# Side-chain replacements in a minibinder for a Methanothrix RelE/StbE toxin

The starting design is an 86-residue minibinder that rests its third helix against a RelE/StbE family addiction module toxin from Methanothrix. All structures and binding effects described here are computed, not measured.

Target sequence: MRCIYYRVPEFDRQFIKLTRKNKALKDRFINKIDQILINPDMGEPKSHRLKGVRAVHVDPFVIAYTIIDDCIVFLYLGHHNEAYGKTEEILQKDRTIELLKEINLLYDYL

Starting design: SQLEELKKVIKEIMDKDEEITKEELELVRNMAKAVDVVDDETLKELEQHLEMFSIYFIGDPEVQKVVAELVEYHGEKWEKKKAAMQ

In silico complex, binder last:
């Protein structure tokens, strides 16, 4: 069975940081992530510099992710006033570009 | 069911909201391995709960390792089982 999602380190760091000693928020993030895994199309599609990115809200925070060949890639989790700028920066990182190419190659190879 | 028992244990561990112990992680590993995957729906449900468990414990590399092993184990086992049904 193929893994249906990936996470970049920036997402992981933000999840840990924001949910430390805040169980209620942690549960809210977990519930929303579960919803995304069931229905990846639920996120609001973004355009322009964030084309291909989808976002869902856990106010005042945003979960930003993209979908590559049925694989979900979680890119960032953060306050709405910073999340989109951070997501754009993450998409430009060599590590992220390589990850997205690997996912695309996996589906072509299969 | 084995899957329902696993879900209860995972929920109890998550509700405790403390660092997972080695004993708790080994219990989850053993219980998850014992789940009898008999269709695609059971596999999907098992994988979903294991992935949420791993996200809940994102900062624990042993949890990440165990969940990755379990997902691979059940995926391979289910593929072999489906092939044998042909």
């Amino acid at each position: 069975m193929r893994c249906i999602y990936y996470r970049v380190p920036e997402f992981d760091r933000q999840f840990i940081k924001l949910t430390r000693k805040n169980k209620a928020l942690k549960d809210r993030f977990i519930n929303k992530i579960d919803q995304i895994l069931i229905n990846p199309d639920m996120g609001e599609p973004k355009s322009h510099r964030l084309k291909g990115v989808r976002a869902v809200h856990v106010d005042p925070f945003v979960i930003a992710y993209t979908i590559i060949d049925d694989c979900i890639v979680f890119l960032y989790l953060g306050h709405h006033n910073e999340a989109y700028g951070k997501t754009e920066e993450i998409l430009q990182k060599d590590r992220t570009i390589e990850l997205l190419k690997e996912i695309n190659l996996l589906y072509d190879y299969l | 069911s084995q899957l329902e028992e696993l879900k209860k244990v995972i929920k109890e561990i998550m509700d405790k909201d403390e660092e997972i112990t080695k004993e708790e992680l080994e219990l989850v590993r053993n219980m998850a391995k014992a789940v009898d995957v008999v269709d695609d729906e059971t596999l999907k449900e098992l994988e979903q709960h294991l992935e949420m468990f791993s996200i809940y414990f994102i900062g624990d590399p042993e949890v990440q390792k165990v969940v990755a092993e379990l997902v691979e184990y059940h995926g391979e086992k289910w593929e072999k089982k489906k092939a044998a049904m042909q």

On binder helix 3, M52, I55 and Y56 cover a largely hydrophobic patch around target F15, I30 and I33, with binder Q48 and E51 alongside. The binder's loop residues D17 and I58, and Q64 on its helix 4, extend the interface. Each variant is compared with the parent sequence, meaning the best design so far.

## E51Q

Binder E51, which lies against target Y5, becomes glutamine. The predicted outcome for binding is essentially no change. Q51 keeps the contact, suggesting that it does not depend on charge. The parent sequence keeps E51.

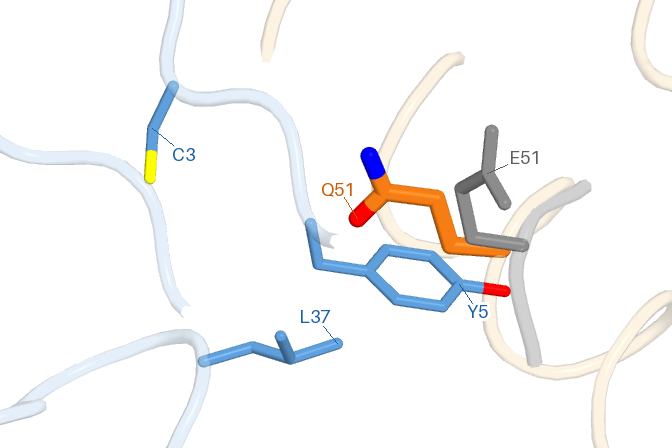
E51Q beside target C3, Y5 and L37, with the old side chain gray, the new one orange and target residues blue. In every panel, a dashed line is a polar contact in that particular model; the discussion ignores those that don't recur across predictions.

## I58E

Binder I58 sits among target R7, D12, F15 and I16. Replacing it with glutamate severely compromises predicted affinity, and no reliable binding position emerges. A carboxylate probably suits neither the hydrophobic neighbors nor the acidic D12. I58 stays.

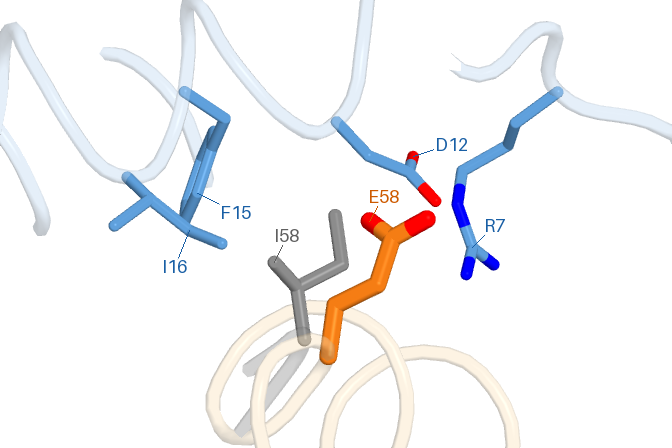
I58E laid onto the parent's pose, with target R7, D12, F15 and I16.

## I55E

Binder I55 contacts target Y5, F15, I30 and I33. Modeling suggests that, with glutamate here, the binder loses much of its affinity. Its placement becomes uncertain, likely because burying a charge in this patch strips away water without supplying a partner. I55 is kept.

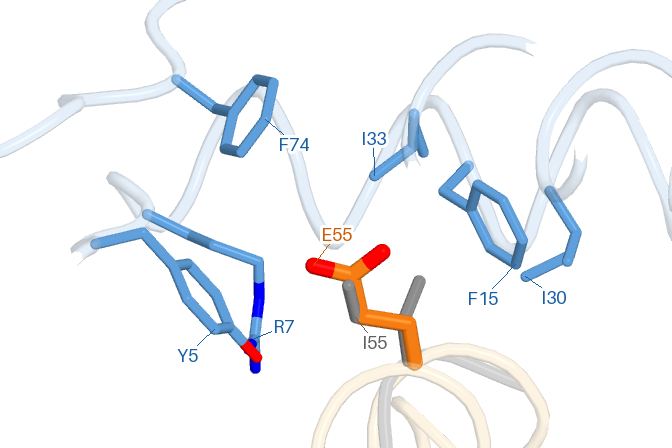
I55E laid onto the parent's pose, near target Y5, F15, I30 and I33.

## I58R

Arginine replaces binder I58, next to target R7, D12, F15 and I16. The computed outcome is a steep decline in binding, with no dependable pose. Arginine could in principle pair with D12, but its length and charge may fit poorly beside R7 and the nonpolar residues. I58 remains.

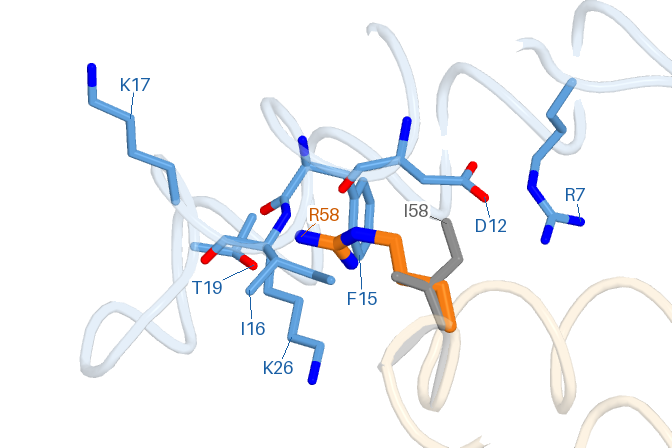
I58R superimposed on the parent's pose, near target R7, D12, F15 and I16.

## D17E

Binder D17 rests against target K23. Lengthening it to glutamate compromises predicted affinity. The complex is no longer modeled with confidence, and the contacts do not explain why such a conservative replacement hurts. D17 stays.

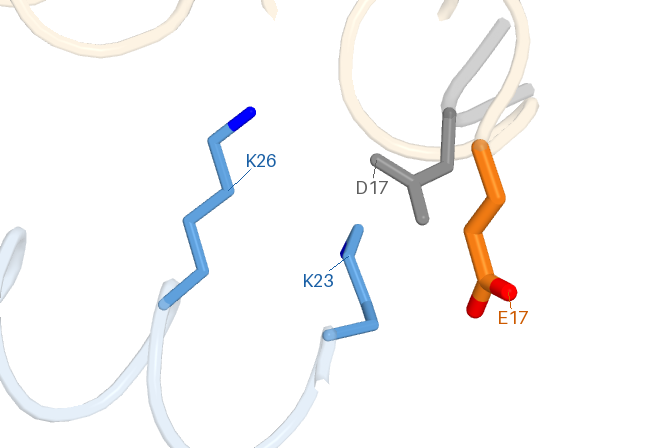
D17E with target K23 and K26.

## M52N

Binder M52 lies across target I30, I33 and D34. Modeling suggests that, upon replacement with asparagine, the binder loses affinity. N52 hydrogen-bonds to D34 but gives up the packing, while binder Q48 loses its contacts with target D34 and I38. A polar bond seems poor compensation for hydrophobic coverage, and the replacement is dropped.

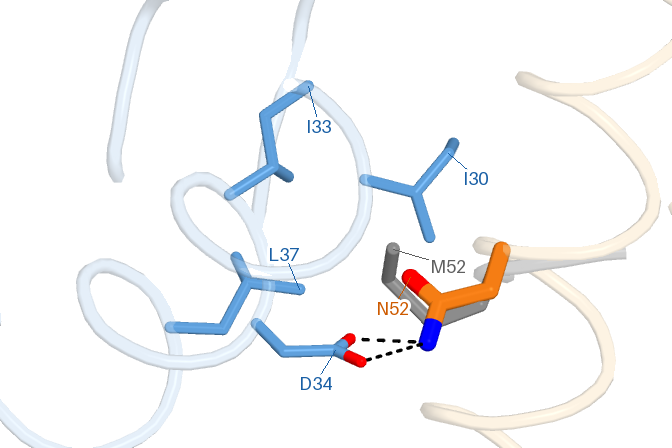
M52N with target I30, I33, D34 and L37.

## I58D

Binder I58 gives way to aspartate amid target R7, D12, F15 and I16. The predicted result is a large drop in binding, without a trustworthy pose. The shorter acid fails as glutamate does, which points to charge as a liability here. The parent sequence is unchanged.

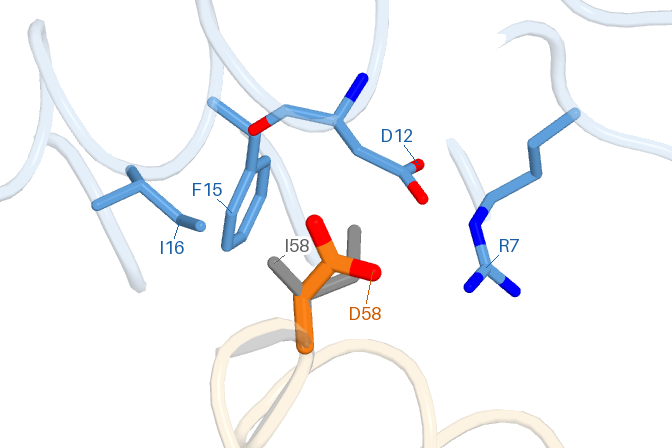
I58D laid onto the parent's pose, with target R7, D12, F15 and I16.

## Q64H

Binder Q64 hydrogen-bonds to target R7. Replacing it with histidine spares predicted affinity. H64 only grazes R7, and binder Q48 slips off target I38, so neither contact appears essential. Q64 is retained.

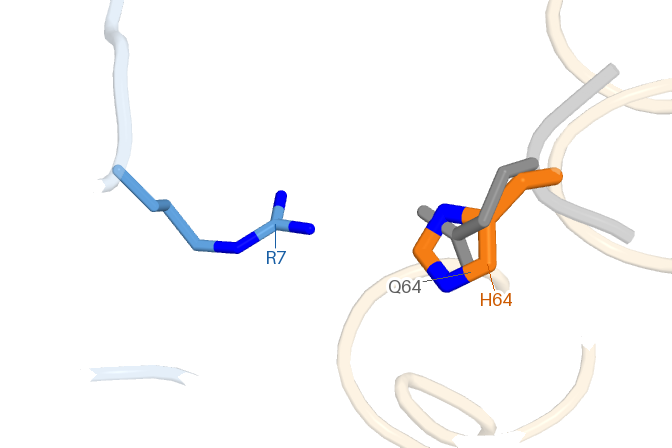
Q64H with target R7.

## I58W

Tryptophan takes the place of binder I58 against target R7, D12, F15 and I16. Modeling suggests that the binder loses a great deal of affinity. It finds no convincing pose, perhaps because the ring system, although hydrophobic, is too bulky. I58 stays.

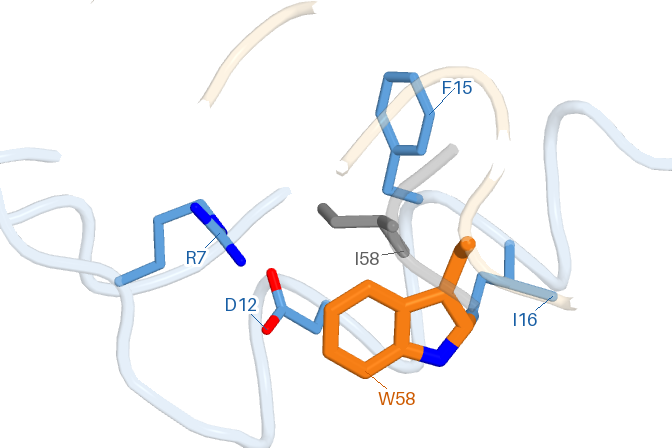
I58W with target R7, D12, F15 and I16.

## I58Y

Binder I58, touching the same four target residues, becomes tyrosine. The expected outcome is a sharp decline in binding. Placement is again unreliable, consistent with a site too cramped for a large aromatic group. The replacement is set aside.

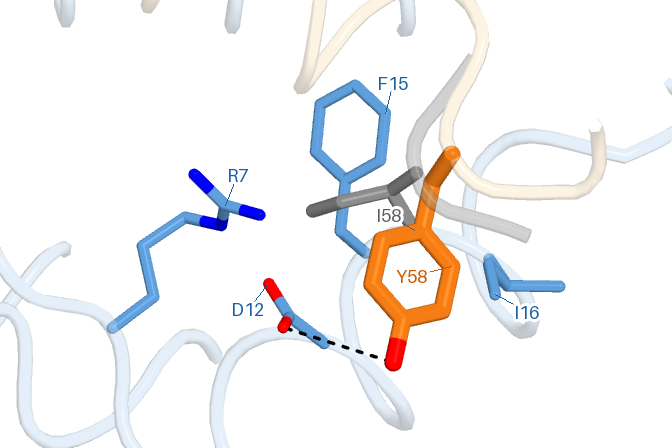
I58Y with target R7, D12, F15 and I16.

## Y56F

Binder Y56 leans on target K26 and I30, hydrogen-bonds to K23 and makes a backbone hydrogen bond with K26. Replacing it with phenylalanine leaves predicted affinity about the same. F56 trades the K23 bond for packing and keeps the other contacts, so the hydroxyl seems dispensable. The parent sequence keeps Y56.

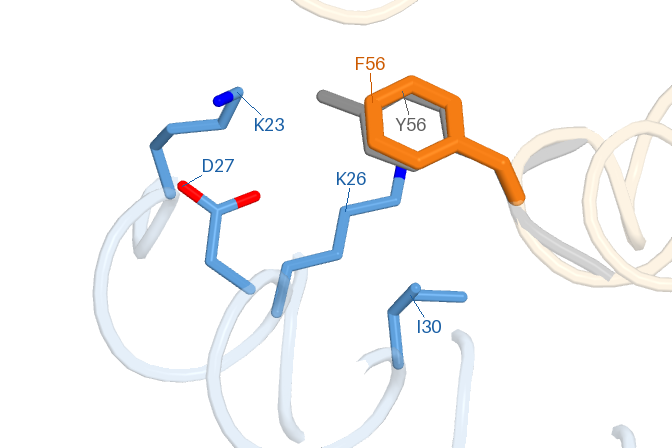
Y56F with target K23, K26, D27 and I30.

## M52L

Leucine replaces binder M52 over target I30, I33 and D34. Modeling suggests that the binder gains substantial affinity. L52 keeps all three contacts and adds target L37. Binder E51 gains a salt bridge to target R7, binder Q48 shifts from target D34 and I38 to L37, and binder I55 leaves target Y5. The branched, less flexible leucine may seat the helix more snugly on this nonpolar surface. M52L joins the parent sequence.

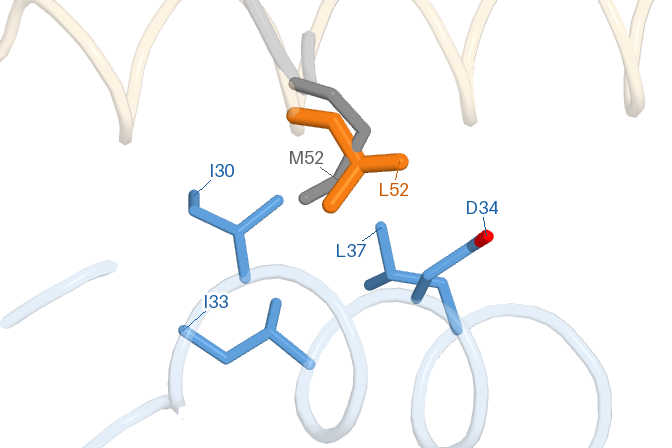
M52L with target I30, I33, D34 and L37.

## E19P

Binder E19, a loop residue with no lasting target contact, becomes proline. The predicted outcome is no appreciable change in binding. P19 also stays clear of the target, and a lost contact between binder E47 and target R2 apparently costs little. E19 remains.

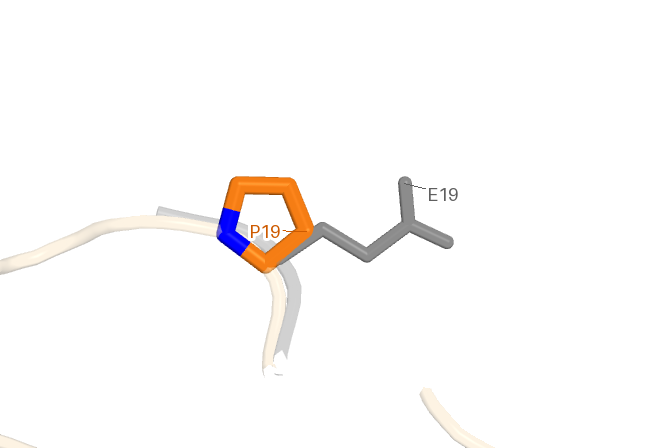
E19P, with no target residue close enough to be drawn.

## I58A

Binder I58, in contact with target R7, D12, F15 and I16, is trimmed to alanine. The replacement boosts predicted affinity. A58 touches only D12 and I16, while binder D17 gains a salt bridge to target K26. Given the charged and aromatic variants, a plausible reading is that this site is tight, and a small neutral side chain lets the binder settle. I58A is carried forward.

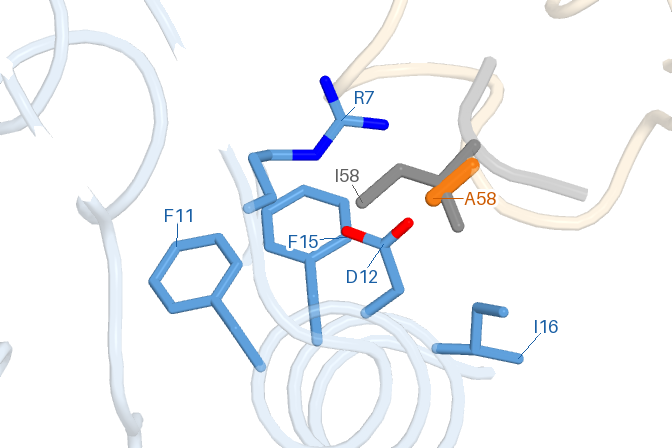
I58A with target R7, F11, D12, F15 and I16.

## Q48R

In the current parent sequence, binder Q48 lies against target Y5 and L37. Modeling suggests that, with arginine here, the binder gains affinity. R48 forms a salt bridge with target D34 and runs along L37 and I38. Arginine probably suits this mixed surface because its aliphatic stem covers nonpolar residues while its tip reaches the acid. Q48R joins the parent sequence.

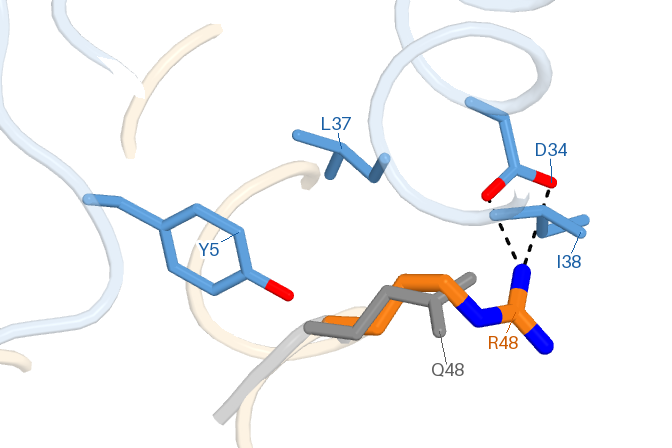
Q48R with target Y5, D34, L37 and I38.

## D17Y

Binder D17, now touching target K23 and salt-bridged to K26, becomes tyrosine. The computed outcome is little change in binding. Y17 hydrogen-bonds to the backbone of target T19, K21, N22 and K23, and rests against N22, K23 and K26. However, the salt bridge disappears, as do hydrogen bonds from binder M14 and Y56 to target K23. Gains and losses may cancel, and D17 stays.

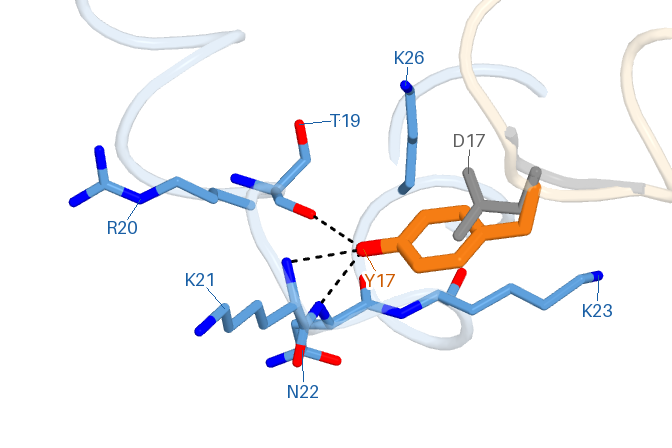
D17Y near target T19, K21, N22, K23 and K26.

## D15S

Binder D15, on helix 1, only brushes target K23. Replacing it with serine spares predicted affinity. S15 makes the same marginal contact, suggesting that the position contributes little. The parent sequence keeps D15.

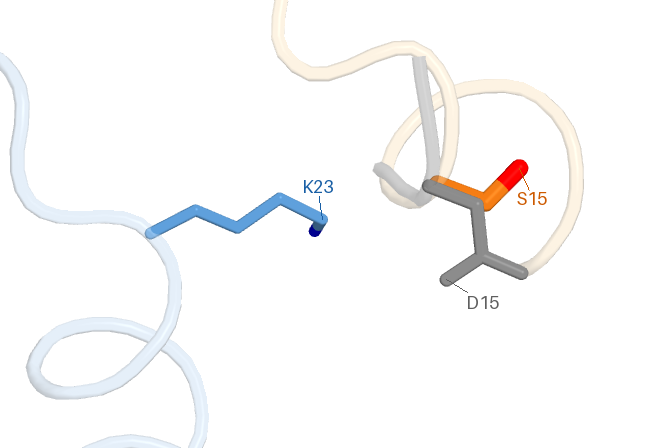
D15S with target K23.

## The design with M52L, I58A and Q48R

The best design carries these three replacements. Its interface is modeled with confidence, and it is predicted to bind far better than the starting design.

Final sequence: SQLEELKKVIKEIMDKDEEITKEELELVRNMAKAVDVVDDETLKELERHLELFSIYFAGDPEVQKVVAELVEYHGEKWEKKKAAMQ

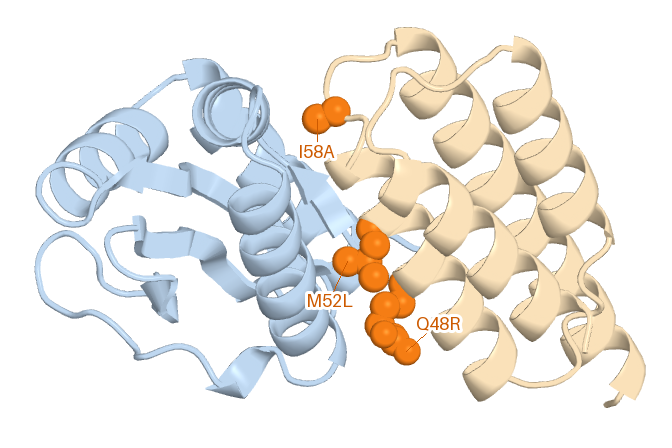
The final complex, with the target pale blue, the binder pale orange and binder R48, L52 and A58 as orange spheres.

## What this target wants from a binder

The predictions favor a helix with a nonpolar center: binder L52 and I55 cover target F15, I30, I33 and L37. Leucine outranks methionine at binder position 52, while either tyrosine or phenylalanine serves at 56, against target K26 and I30. Binder position 58 does best with a small, neutral alanine, despite making fewer contacts.

Around that center, the favored design pairs opposite charges: binder R48 with target D34, and binder D17, E47 and E51 with target K26, R2 and R7, respectively. The arginine has the most direct support, since introducing it improves predicted binding.

The predictions argue against charged or large aromatic side chains at binder position 58, glutamate at 55 or 17, and asparagine at 52. The replacements tried at 15, 19, 51 and 64 make little difference, and new hydrogen bonds need not help when they displace existing contacts.